# Tuning a minibinder against a Halomonas DUF7282 protein

The target is a DUF7282 domain-containing protein from Halomonas: MMLRYSLAAAALTFGLAGTAAAQSLEVSAQSAGDTATVDAVDVDEAAFVVVHESDAEGNIVAPASIGHAAVAAGVETAIRIPLEREVTAGERLFVMLHRDSGEPGVYEFGPGSVDVDPPMIREGKPVVRPVPVQ

The starting design is a helical minibinder of 72 residues: SEEEEIDAIIHNFFRGAMQSFLAHLQKKESTPPVEALIADVKEFLAIANELSYEEMLEQVDGMLAMGRAIDQ

In silico complex, binder last:
């Protein structure tokens, strides 16, 4: 496979959209249960804080997620994220920021829809934190 | 290192996203543009681990843009 695509040639989902930056994402080790907690986010636009689980090899499961919460531009703290299942000690979760680029307040990134609400980019990379469940 | 761990997480994220995009394309009516894009996504998945983050992002954005163009 030769690299066929150029950022200059395409309407971009991740590249130009990635210039809207998160300033911080602070997440601690998680308690077992049906709720994730995020200590703080600081974002310059409306966003989602999204929880992805691990597969059997310990790798991030994407595009599917197990919970999310909308956050407004600015600083939000002590964010609680309802999860679709209980998580248990020994699991590894991945907390990621996504842009709110589709319908405001409606998280649409997932299987079959990977070009809406894409990962939020800081310094050229998605903002993600791996955390253990204790 | 932490940087290497984060890079691996990001690579695996985009591989998962593009595997999902491939499944989406495979459900579409088979036309020459759709089949060409399917081939591109499969080639990306085969070499993703050899790409830098910047190369990977460029390819992913290009393939998603082509998918949107097909849907227009």
């Amino acid at each position: 496979m030769m690299l066929r695509y150029s950022l200059a040639a395409a309407a971009l989902t991740f590249g130009l959209a990635g210039t809207a930056a998160a300033q911080s994402l602070e997440v601690s080790a998680q308690s077992a249960g049906d709720t994730a907690t995020v200590d703080a986010v600081d974002v310059d636009e409306a966003a989602f804080v999204v929880v992805h689980e691990s597969d059997a090899e310990g790798n991030i499961v994407a595009p599917a997620s197990i919970g999310h919460a909308a956050v407004a531009a600015g600083v939000e703290t002590a964010i609680r994220i309802p999860l679709e299942r209980e998580v248990t000690a020994g699991e590894r979760l991945f907390v990621m920021l996504h842009r709110d680029s589709g319908e405001p307040g409606v998280y649409e990134f997932g299987p079959g829809s990977v070009d809406v609400d894409p990962p939020m980019i800081r310094e050229g990379k998605p903002v993600v934190r791996p955390v253990p469940v204790q | 290192s932490e940087e290497e761990e984060i890079d691996a997480i990001i690579h695996n994220f985009f591989r998962g996203a593009m595997q999902s995009f491939l499944a989406h394309l495979q459900k579409k009516e088979s036309t020459p543009p759709v089949e060409a894009l399917i081939a591109d996504v499969k080639e990306f998945l085969a070499i993703a681990n050899e790409l830098s983050y910047e190369e990977m992002l460029e390819q992913v954005d290009g393939m998603l843009a082509m998918g949107r163009a097909i849907d227009q």

The binder's first helix lies across target strands and loops, covering a largely hydrophobic surface that includes Ile60, Phe94, Met96, Phe109 and Val128, bordered by Arg92 and Lys125. The second and third helices meet the target's N-terminal segment, and the third also reaches loops around Asp115 and Gly124.

All structures and binding outcomes here are computed, not measured. Each variant is built on and compared with the template, the best design so far.

## 1. Phenylalanine 13 to histidine, glutamate 43 to glycine

The binder's Phe13, in the first helix, sits in a target pocket lined by Ile60, Ala62, Met96, His98, Phe109 and Pro119. Its Glu43, in the second, forms a salt bridge with target Arg4.

With these changes, predicted affinity falls sharply, and no reliable pose emerges. Polar histidine may suit the pocket poorly, and glycine may loosen its helix.

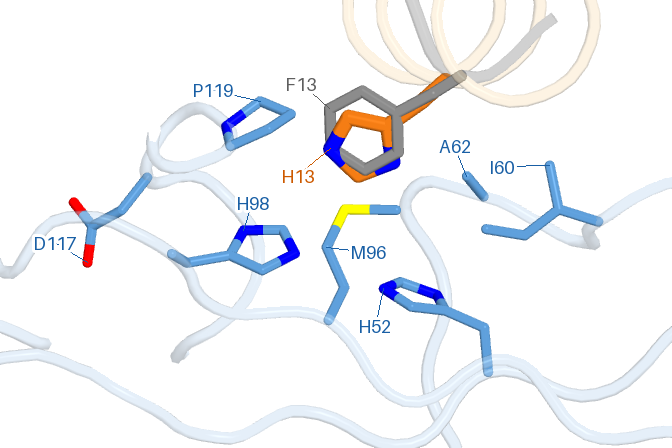
Phenylalanine 13 (gray) to histidine (orange), with target residues including Ile60, Met96 and His98 in blue. Throughout, dashed lines are the polar contacts of just the one model drawn; some don't hold up in repeat predictions, and the text doesn't count them.

## 2. Aspartate 7 to tryptophan, aspartate 61 to histidine

Binder Asp7, in the first helix, pairs with target Lys125. In the third helix, Asp61 hydrogen-bonds to the target backbone at Phe14 and Gly15.

Due to these changes, the modelled interaction is severely undermined. The binder cannot be placed with confidence, and losing either carboxylate could be responsible.

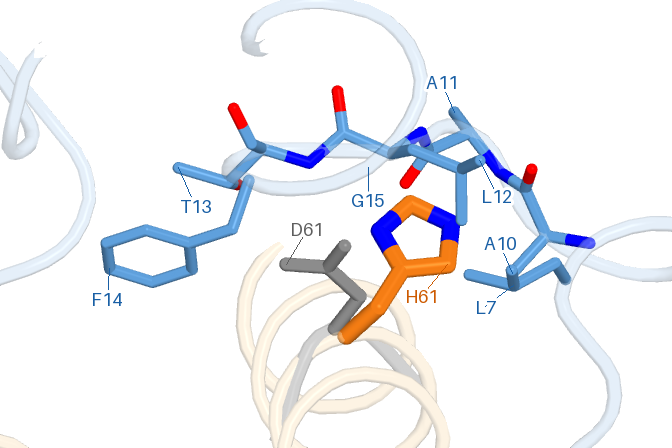
Aspartate 61 to histidine, laid onto the template's pose beside target Thr13, Phe14 and Gly15.

## 3. Aspartate 61 to alanine

Binder Asp61, which also rests against target Leu12 and Thr13, now changes alone.

Predicted binding is greatly impaired, with no dependable pose. Alanine's side chain cannot hydrogen-bond, which suggests that this particular template relies on the aspartate's hold on the target backbone.

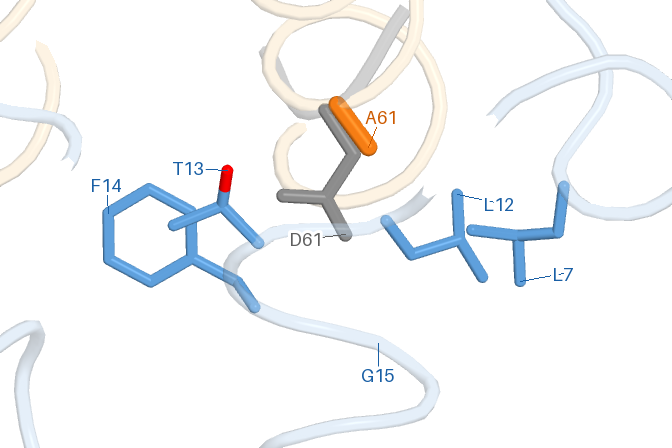
Aspartate 61 to alanine, laid onto the template's pose beside target Leu12, Thr13 and Phe14.

## 4. Aspartate 40 to leucine

In the binder's second helix, Asp40 makes a salt bridge to target Arg4 and a hydrogen bond to Tyr5.

Should leucine be adopted, the target is expected to be held far more weakly. Leu40 finds no lasting partner, the binder shifts, and its Ile10 and Phe14 lose contacts. That wider rearrangement may matter more than the missing charge.

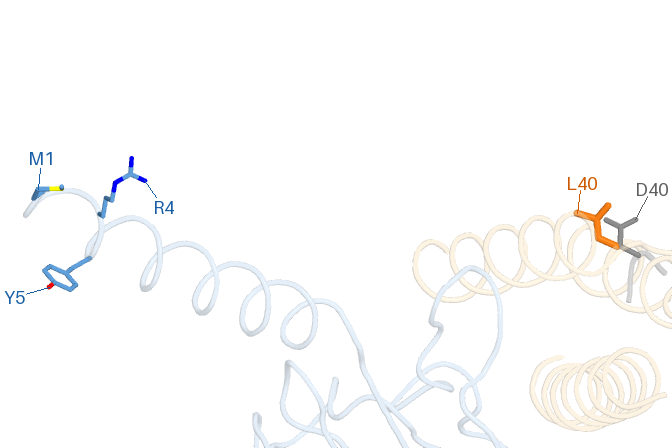
Aspartate 40 to leucine, near target Met1, Arg4 and Tyr5.

## 5. Isoleucine 9 to tyrosine, isoleucine 10 to tryptophan

In the first helix, Ile9 nestles against target Ile60, Phe94, Val128 and Pro130, while its neighbour Ile10 lies on target Lys125 and Pro126.

Put simply, the pair is predicted to make this binder stick far less tightly. No trustworthy pose remains; two large rings may be more than this closely fitted face can accommodate.

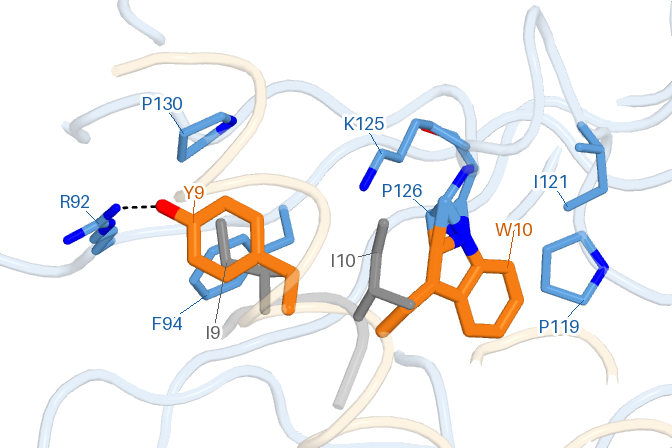
Isoleucine 9 to tyrosine and isoleucine 10 to tryptophan, near target Phe94, Lys125 and Pro126.

## 6. Aspartate 40 to glycine, leucine 64 to arginine

Binder Asp40 holds target Arg4 and Tyr5, and Leu64, in the third helix, touches target Val114 and Asp115.

What these changes do to computed binding is weaken it. Arg64 gains a salt bridge to Asp115, but Gly40 has no stable contact and the binder shifts, much as in variant 4. The new charge pair apparently cannot offset the disruption.

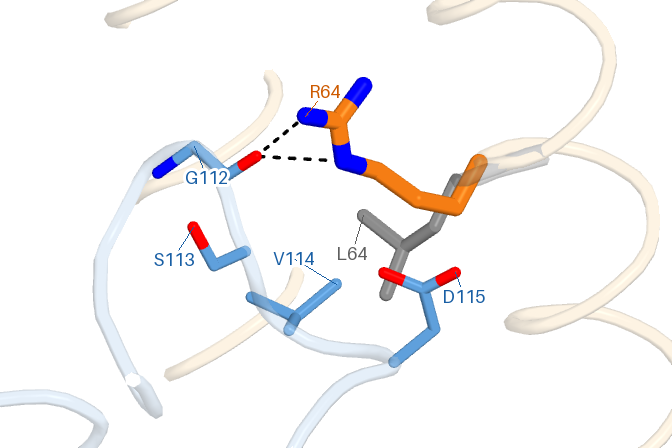
Leucine 64 to arginine near target Val114 and Asp115, with the old binder laid onto the new pose.

## 7. Isoleucine 10 to serine, histidine 24 to lysine

Binder Ile10 leans on target Lys125 and Pro126. Farther along the first helix, His24 only grazes target Gly112.

With these changes, predicted affinity rises, and this variant becomes the template. Ser10 keeps the Pro126 contact, binder Ile6 reaches Lys125, and Lys24 hydrogen-bonds to the backbone of Gly112. The new bond, reduced bulk at position 10, or both could explain the gain.

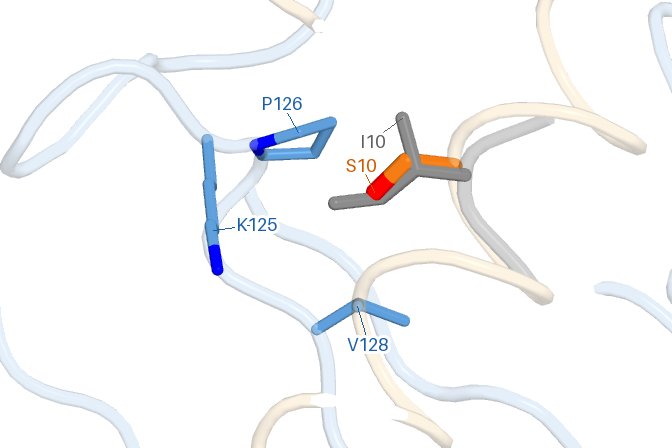
Isoleucine 10 to serine, beside target Lys125, Pro126 and Val128.

## 8. Aspartate 40 to tyrosine, aspartate 61 to alanine

In this template, Asp40 still bonds to target Arg4 and Tyr5, while Asp61 only brushes the target's N-terminal segment.

The modelled interaction is essentially undisturbed, and the template stays. Tyr40 hydrogen-bonds to the backbone of target Met2, perhaps replacing the lost bonds, and Ala61 skims target Leu12. The alanine that was costly in variant 3 may be tolerated because Asp61 is already largely disengaged.

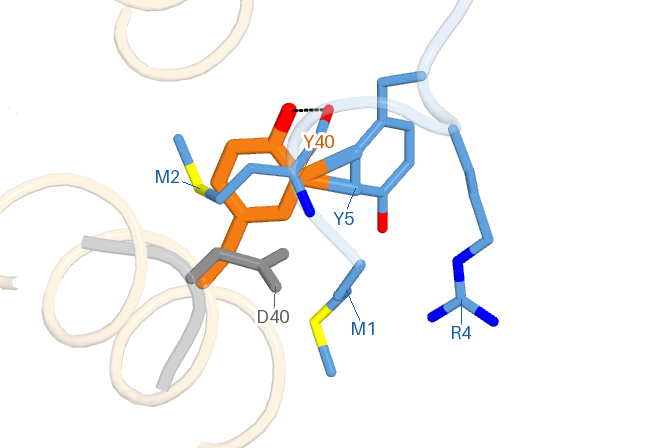
Aspartate 40 to tyrosine, near target Met2, Arg4 and Tyr5.

## 9. Phenylalanine 14 to tyrosine, alanine 48 to isoleucine

The binder's Phe14, in the first helix, touches target Pro126. Its Ala48, in the second, has no regular target partner.

Predicted binding under these changes is improved, and both enter the template. Tyr14 lightly meets target Pro119, while Ile48 stays off the target. These contacts do not explain the gain.

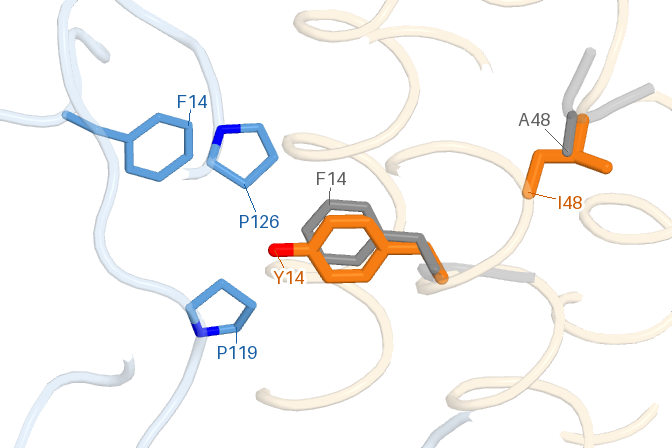
Phenylalanine 14 to tyrosine and alanine 48 to isoleucine, with the target's Phe14, Pro119 and Pro126.

## 10. Alanine 17 to methionine, alanine 46 to isoleucine

Ala17, in the first helix, rests on target Val114. Ala46, in the second, makes no persistent target contact.

Should both changes be adopted, the target is expected to be held about equally tightly, so neither is kept. Met17 adds target Phe109 and Ile46 reaches target Met1, but this extra hydrophobic contact seems to contribute little.

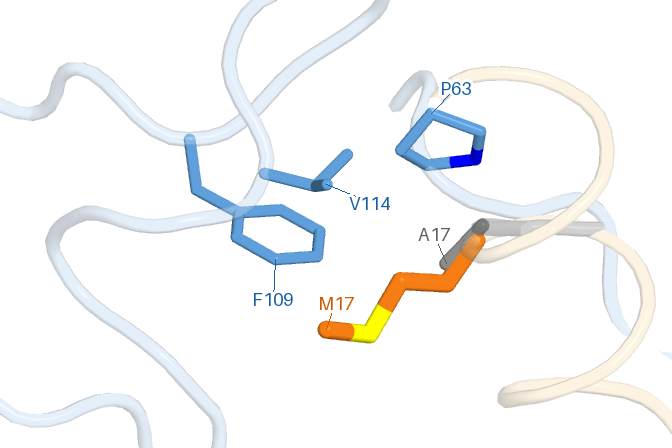
Alanine 17 to methionine, among target Pro63, Phe109 and Val114.

## 11. Phenylalanine 13 to valine, lysine 24 to histidine

Binder Phe13 fills its pocket, and Lys24 bonds to the backbone of target Gly112.

Put simply, these changes make the modelled binder stick far less tightly. Val13 reaches only target Ile60 and Ala62, His24 disengages, and other first-helix contacts slip. An underfilled pocket is a likely cause, though the lost lysine bond may contribute.

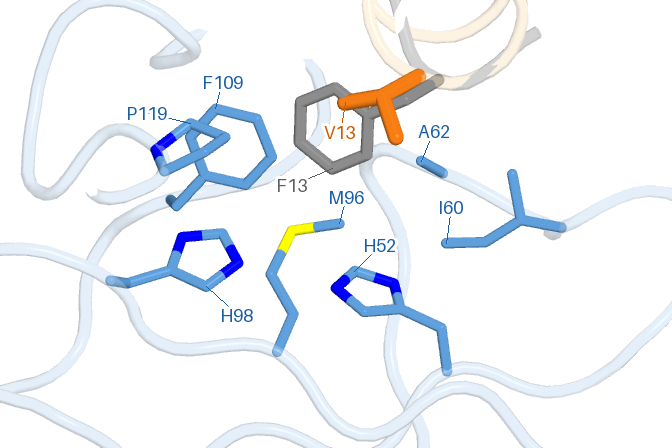
Phenylalanine 13 to valine, among target Ile60, Ala62, Met96 and Phe109.

## 12. Asparagine 12 to serine, phenylalanine 13 to tyrosine

Binder Asn12 hydrogen-bonds to target Asn59, just beside the pocket holding Phe13.

What this pair does to predicted binding is weaken it greatly. Ser12 touches Asn59 without the hydrogen bond, while Tyr13 keeps phenylalanine's pocket contacts. The cost may come from the missing bond, from burying a hydroxyl among mostly nonpolar neighbours, or from both.

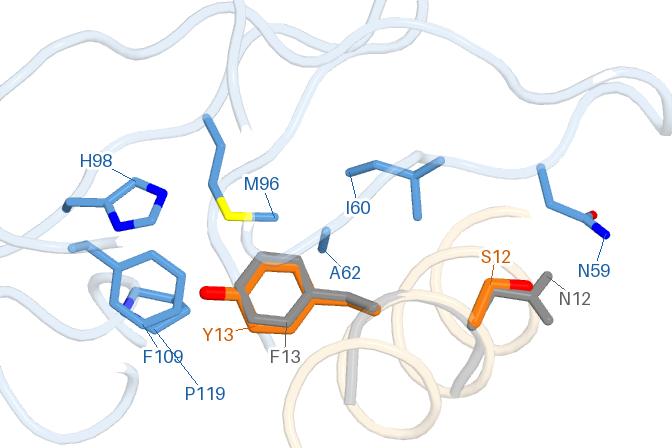
Phenylalanine 13 to tyrosine and asparagine 12 to serine, near target Asn59, Met96 and Phe109.

## 13. Tyrosine 53 to valine

Tyr53, at the start of the binder's third helix, lies along target Gly124, Lys125 and Pro126.

With valine, computed affinity rises, and the change joins the template. Val53 touches only Lys125, but binder Phe13 gains target His52 and binder Leu57 gains target Ile121. Removing the bulky ring may let the rest of the interface settle closer.

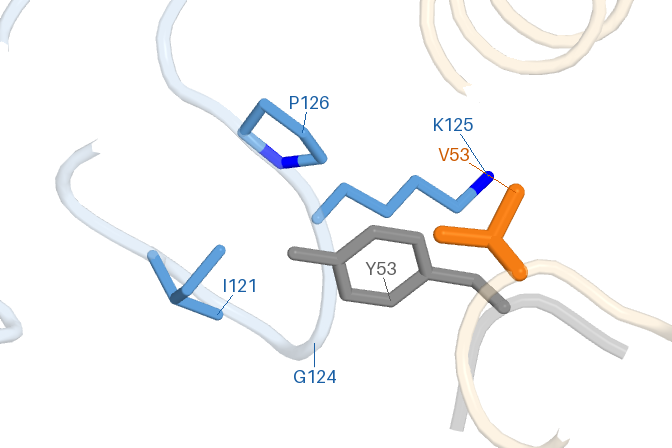
Tyrosine 53 to valine, beside target Ile121, Gly124, Lys125 and Pro126.

## 14. Glutamate 58 to lysine

In the current template, the third helix's Glu58 has no consistent contact with the target.

The predicted interaction is undisturbed by this charge reversal, and the template stands. Lys58 merely grazes target Tyr5, so its charge probably has little to act on.

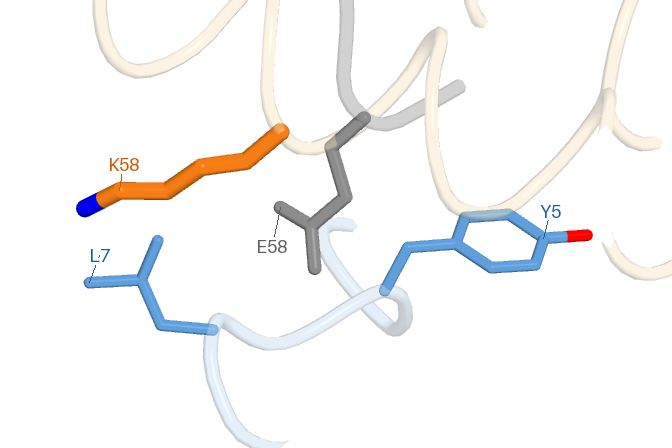
Glutamate 58 to lysine, near target Tyr5 and Leu7.

## 15. Alanine 8 to arginine, leucine 57 to isoleucine

Ala8, in the first helix, sits outside the interface. Leu57, in the third, presses on target Ile121.

Computed binding under these changes is preserved, and neither is carried forward. Arg8 finds no partner, Ile57 only skims the loop around Ile121, and binder Phe13 loses target His52. That last contact therefore looks dispensable.

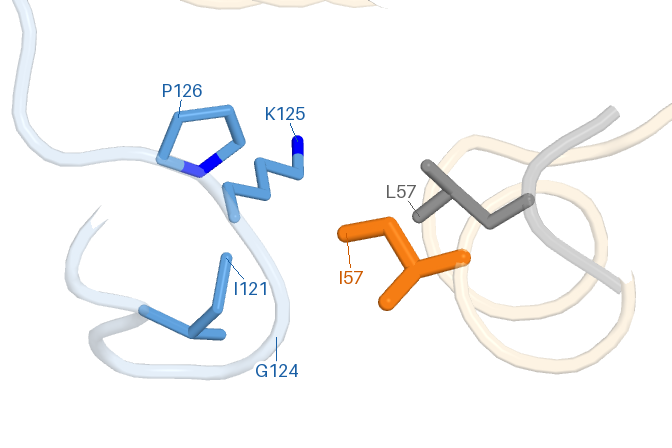
Leucine 57 to isoleucine, beside target Ile121, Gly124 and Pro126.

## 16. Serine 10 to phenylalanine, phenylalanine 13 to valine

Binder Ser10 touches target Pro126, one helical turn from Phe13 in its pocket.

Should these changes be adopted, the target is predicted to be held much more weakly. Phe10 adds target Ile121 and Lys125, but Val13 again reaches only Ile60 and Ala62. The resemblance to variant 11 points to the vacated pocket, which a ring nearby apparently cannot make up for.

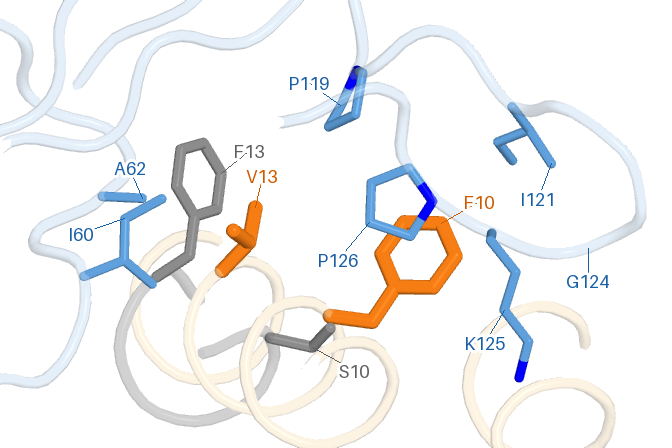
Phenylalanine 13 to valine and serine 10 to phenylalanine, near target Ile60, Ala62, Ile121 and Pro126.

## 17. Serine 20 to aspartate

Ser20, in the first helix, touches target Pro63 and hydrogen-bonds to the backbone of Gly112.

Put simply, aspartate leaves the modelled binder sticking much as before, and serine stays. Asp20 keeps both interactions and adds target Pro111 and Val114. The cost of partly burying a charge may cancel any benefit.

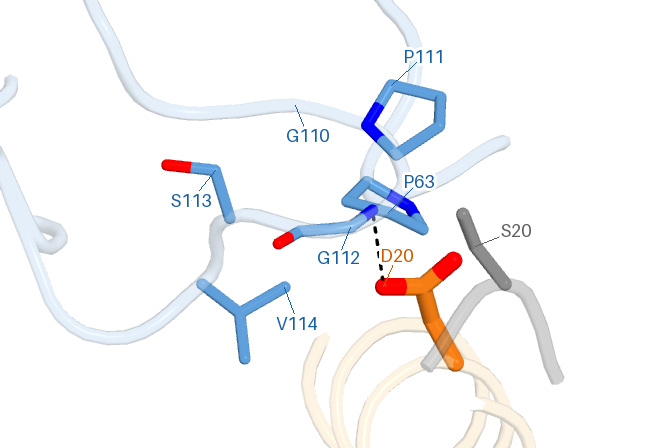
Serine 20 to aspartate, among target Pro63, Pro111, Gly112 and Val114.

## 18. Glutamate 54 to proline

Binder Glu54, early in the third helix, rests against target Gly124.

What proline does to predicted binding is leave it about as is, so the template is unchanged. Pro54 keeps a faint touch on Gly124. Proline often fits in a helix's first turn, which may explain the tolerance.

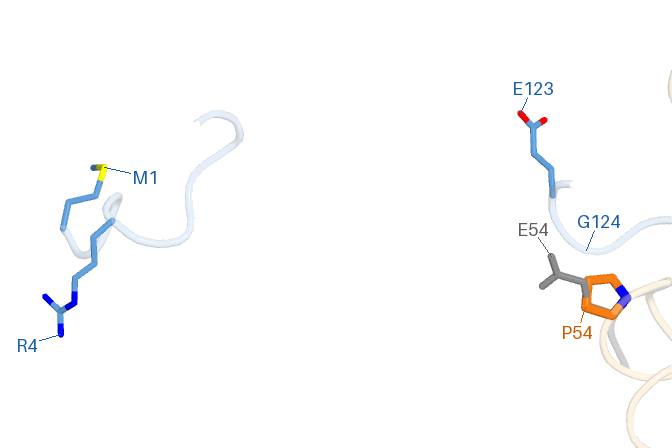
Glutamate 54 to proline, near target Glu123 and Gly124.

## 19. Alanine 17 to valine, glutamate 54 to threonine

Binder Ala17 and Glu54 contact target Val114 and Gly124, respectively.

With these changes, predicted affinity stays about where it was, and neither is kept. Val17 adds target Phe109 and Thr54 just brushes Gly124, while binder Phe13 and Leu64 lose target His98 and Asp115, respectively. Gains and losses may balance.

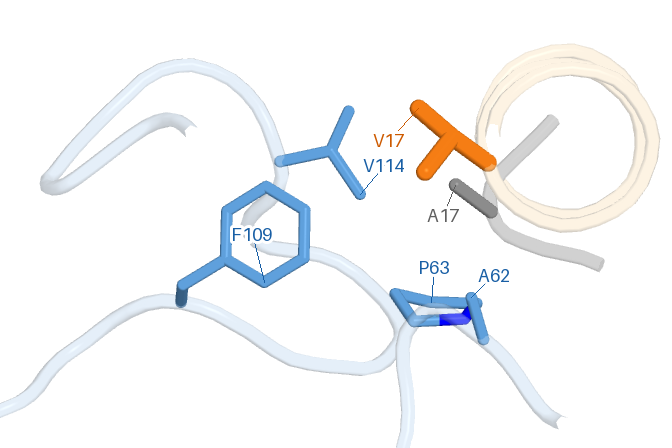
Alanine 17 to valine, among target Pro63, Phe109 and Val114.

## What this target wants from a binder

The best design is variant 13: SEEEEIDAISHNFYRGAMQSFLAKLQKKESTPPVEALIADVKEFLAIINELSVEEMLEQVDGMLAMGRAIDQ

It carries Ser10, Tyr14, Lys24, Ile48 and Val53, has a confidently modelled interface, and is predicted to bind far better than the start.

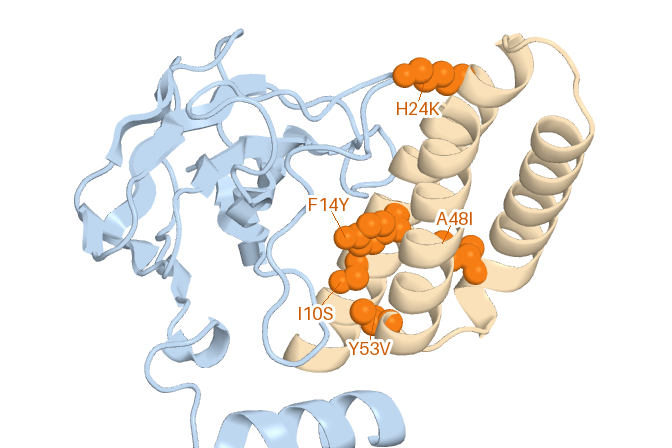
The final complex, with the target pale blue, the binder pale orange and the changed side chains as orange spheres.

The predictions favor an interface carried by the first helix, with phenylalanine at position 13 filling the pocket around target Met96 and Phe109. Every variant replacing it fares far worse, although each includes a second change. Hydrophobic Ile6 and Ile9 cover the neighbouring strands, and acidic Glu5 and Asp7 pair with target Arg92 and Lys125. Binder Asn12 hydrogen-bonds to target Asn59, and polar side chains at 20 and 24 bond to the Gly112 backbone.

Near target Lys125 and Pro126, the predictions favor modest size: valine at 53 and, less certainly, serine at 10. The third helix also offers Arg68 to target Asp115. Binder positions 8, 17, 54 and 58 tolerate the changes tried. The aspartates at 40 and 61 appear sensitive in the starting design, but the final one has no steady hold on the target's N-terminal segment.

The changes to avoid, by these predictions, are a smaller or more polar residue at 13 and large aromatics placed together at 9 and 10. Extra contacts alone are no assurance of tighter predicted binding.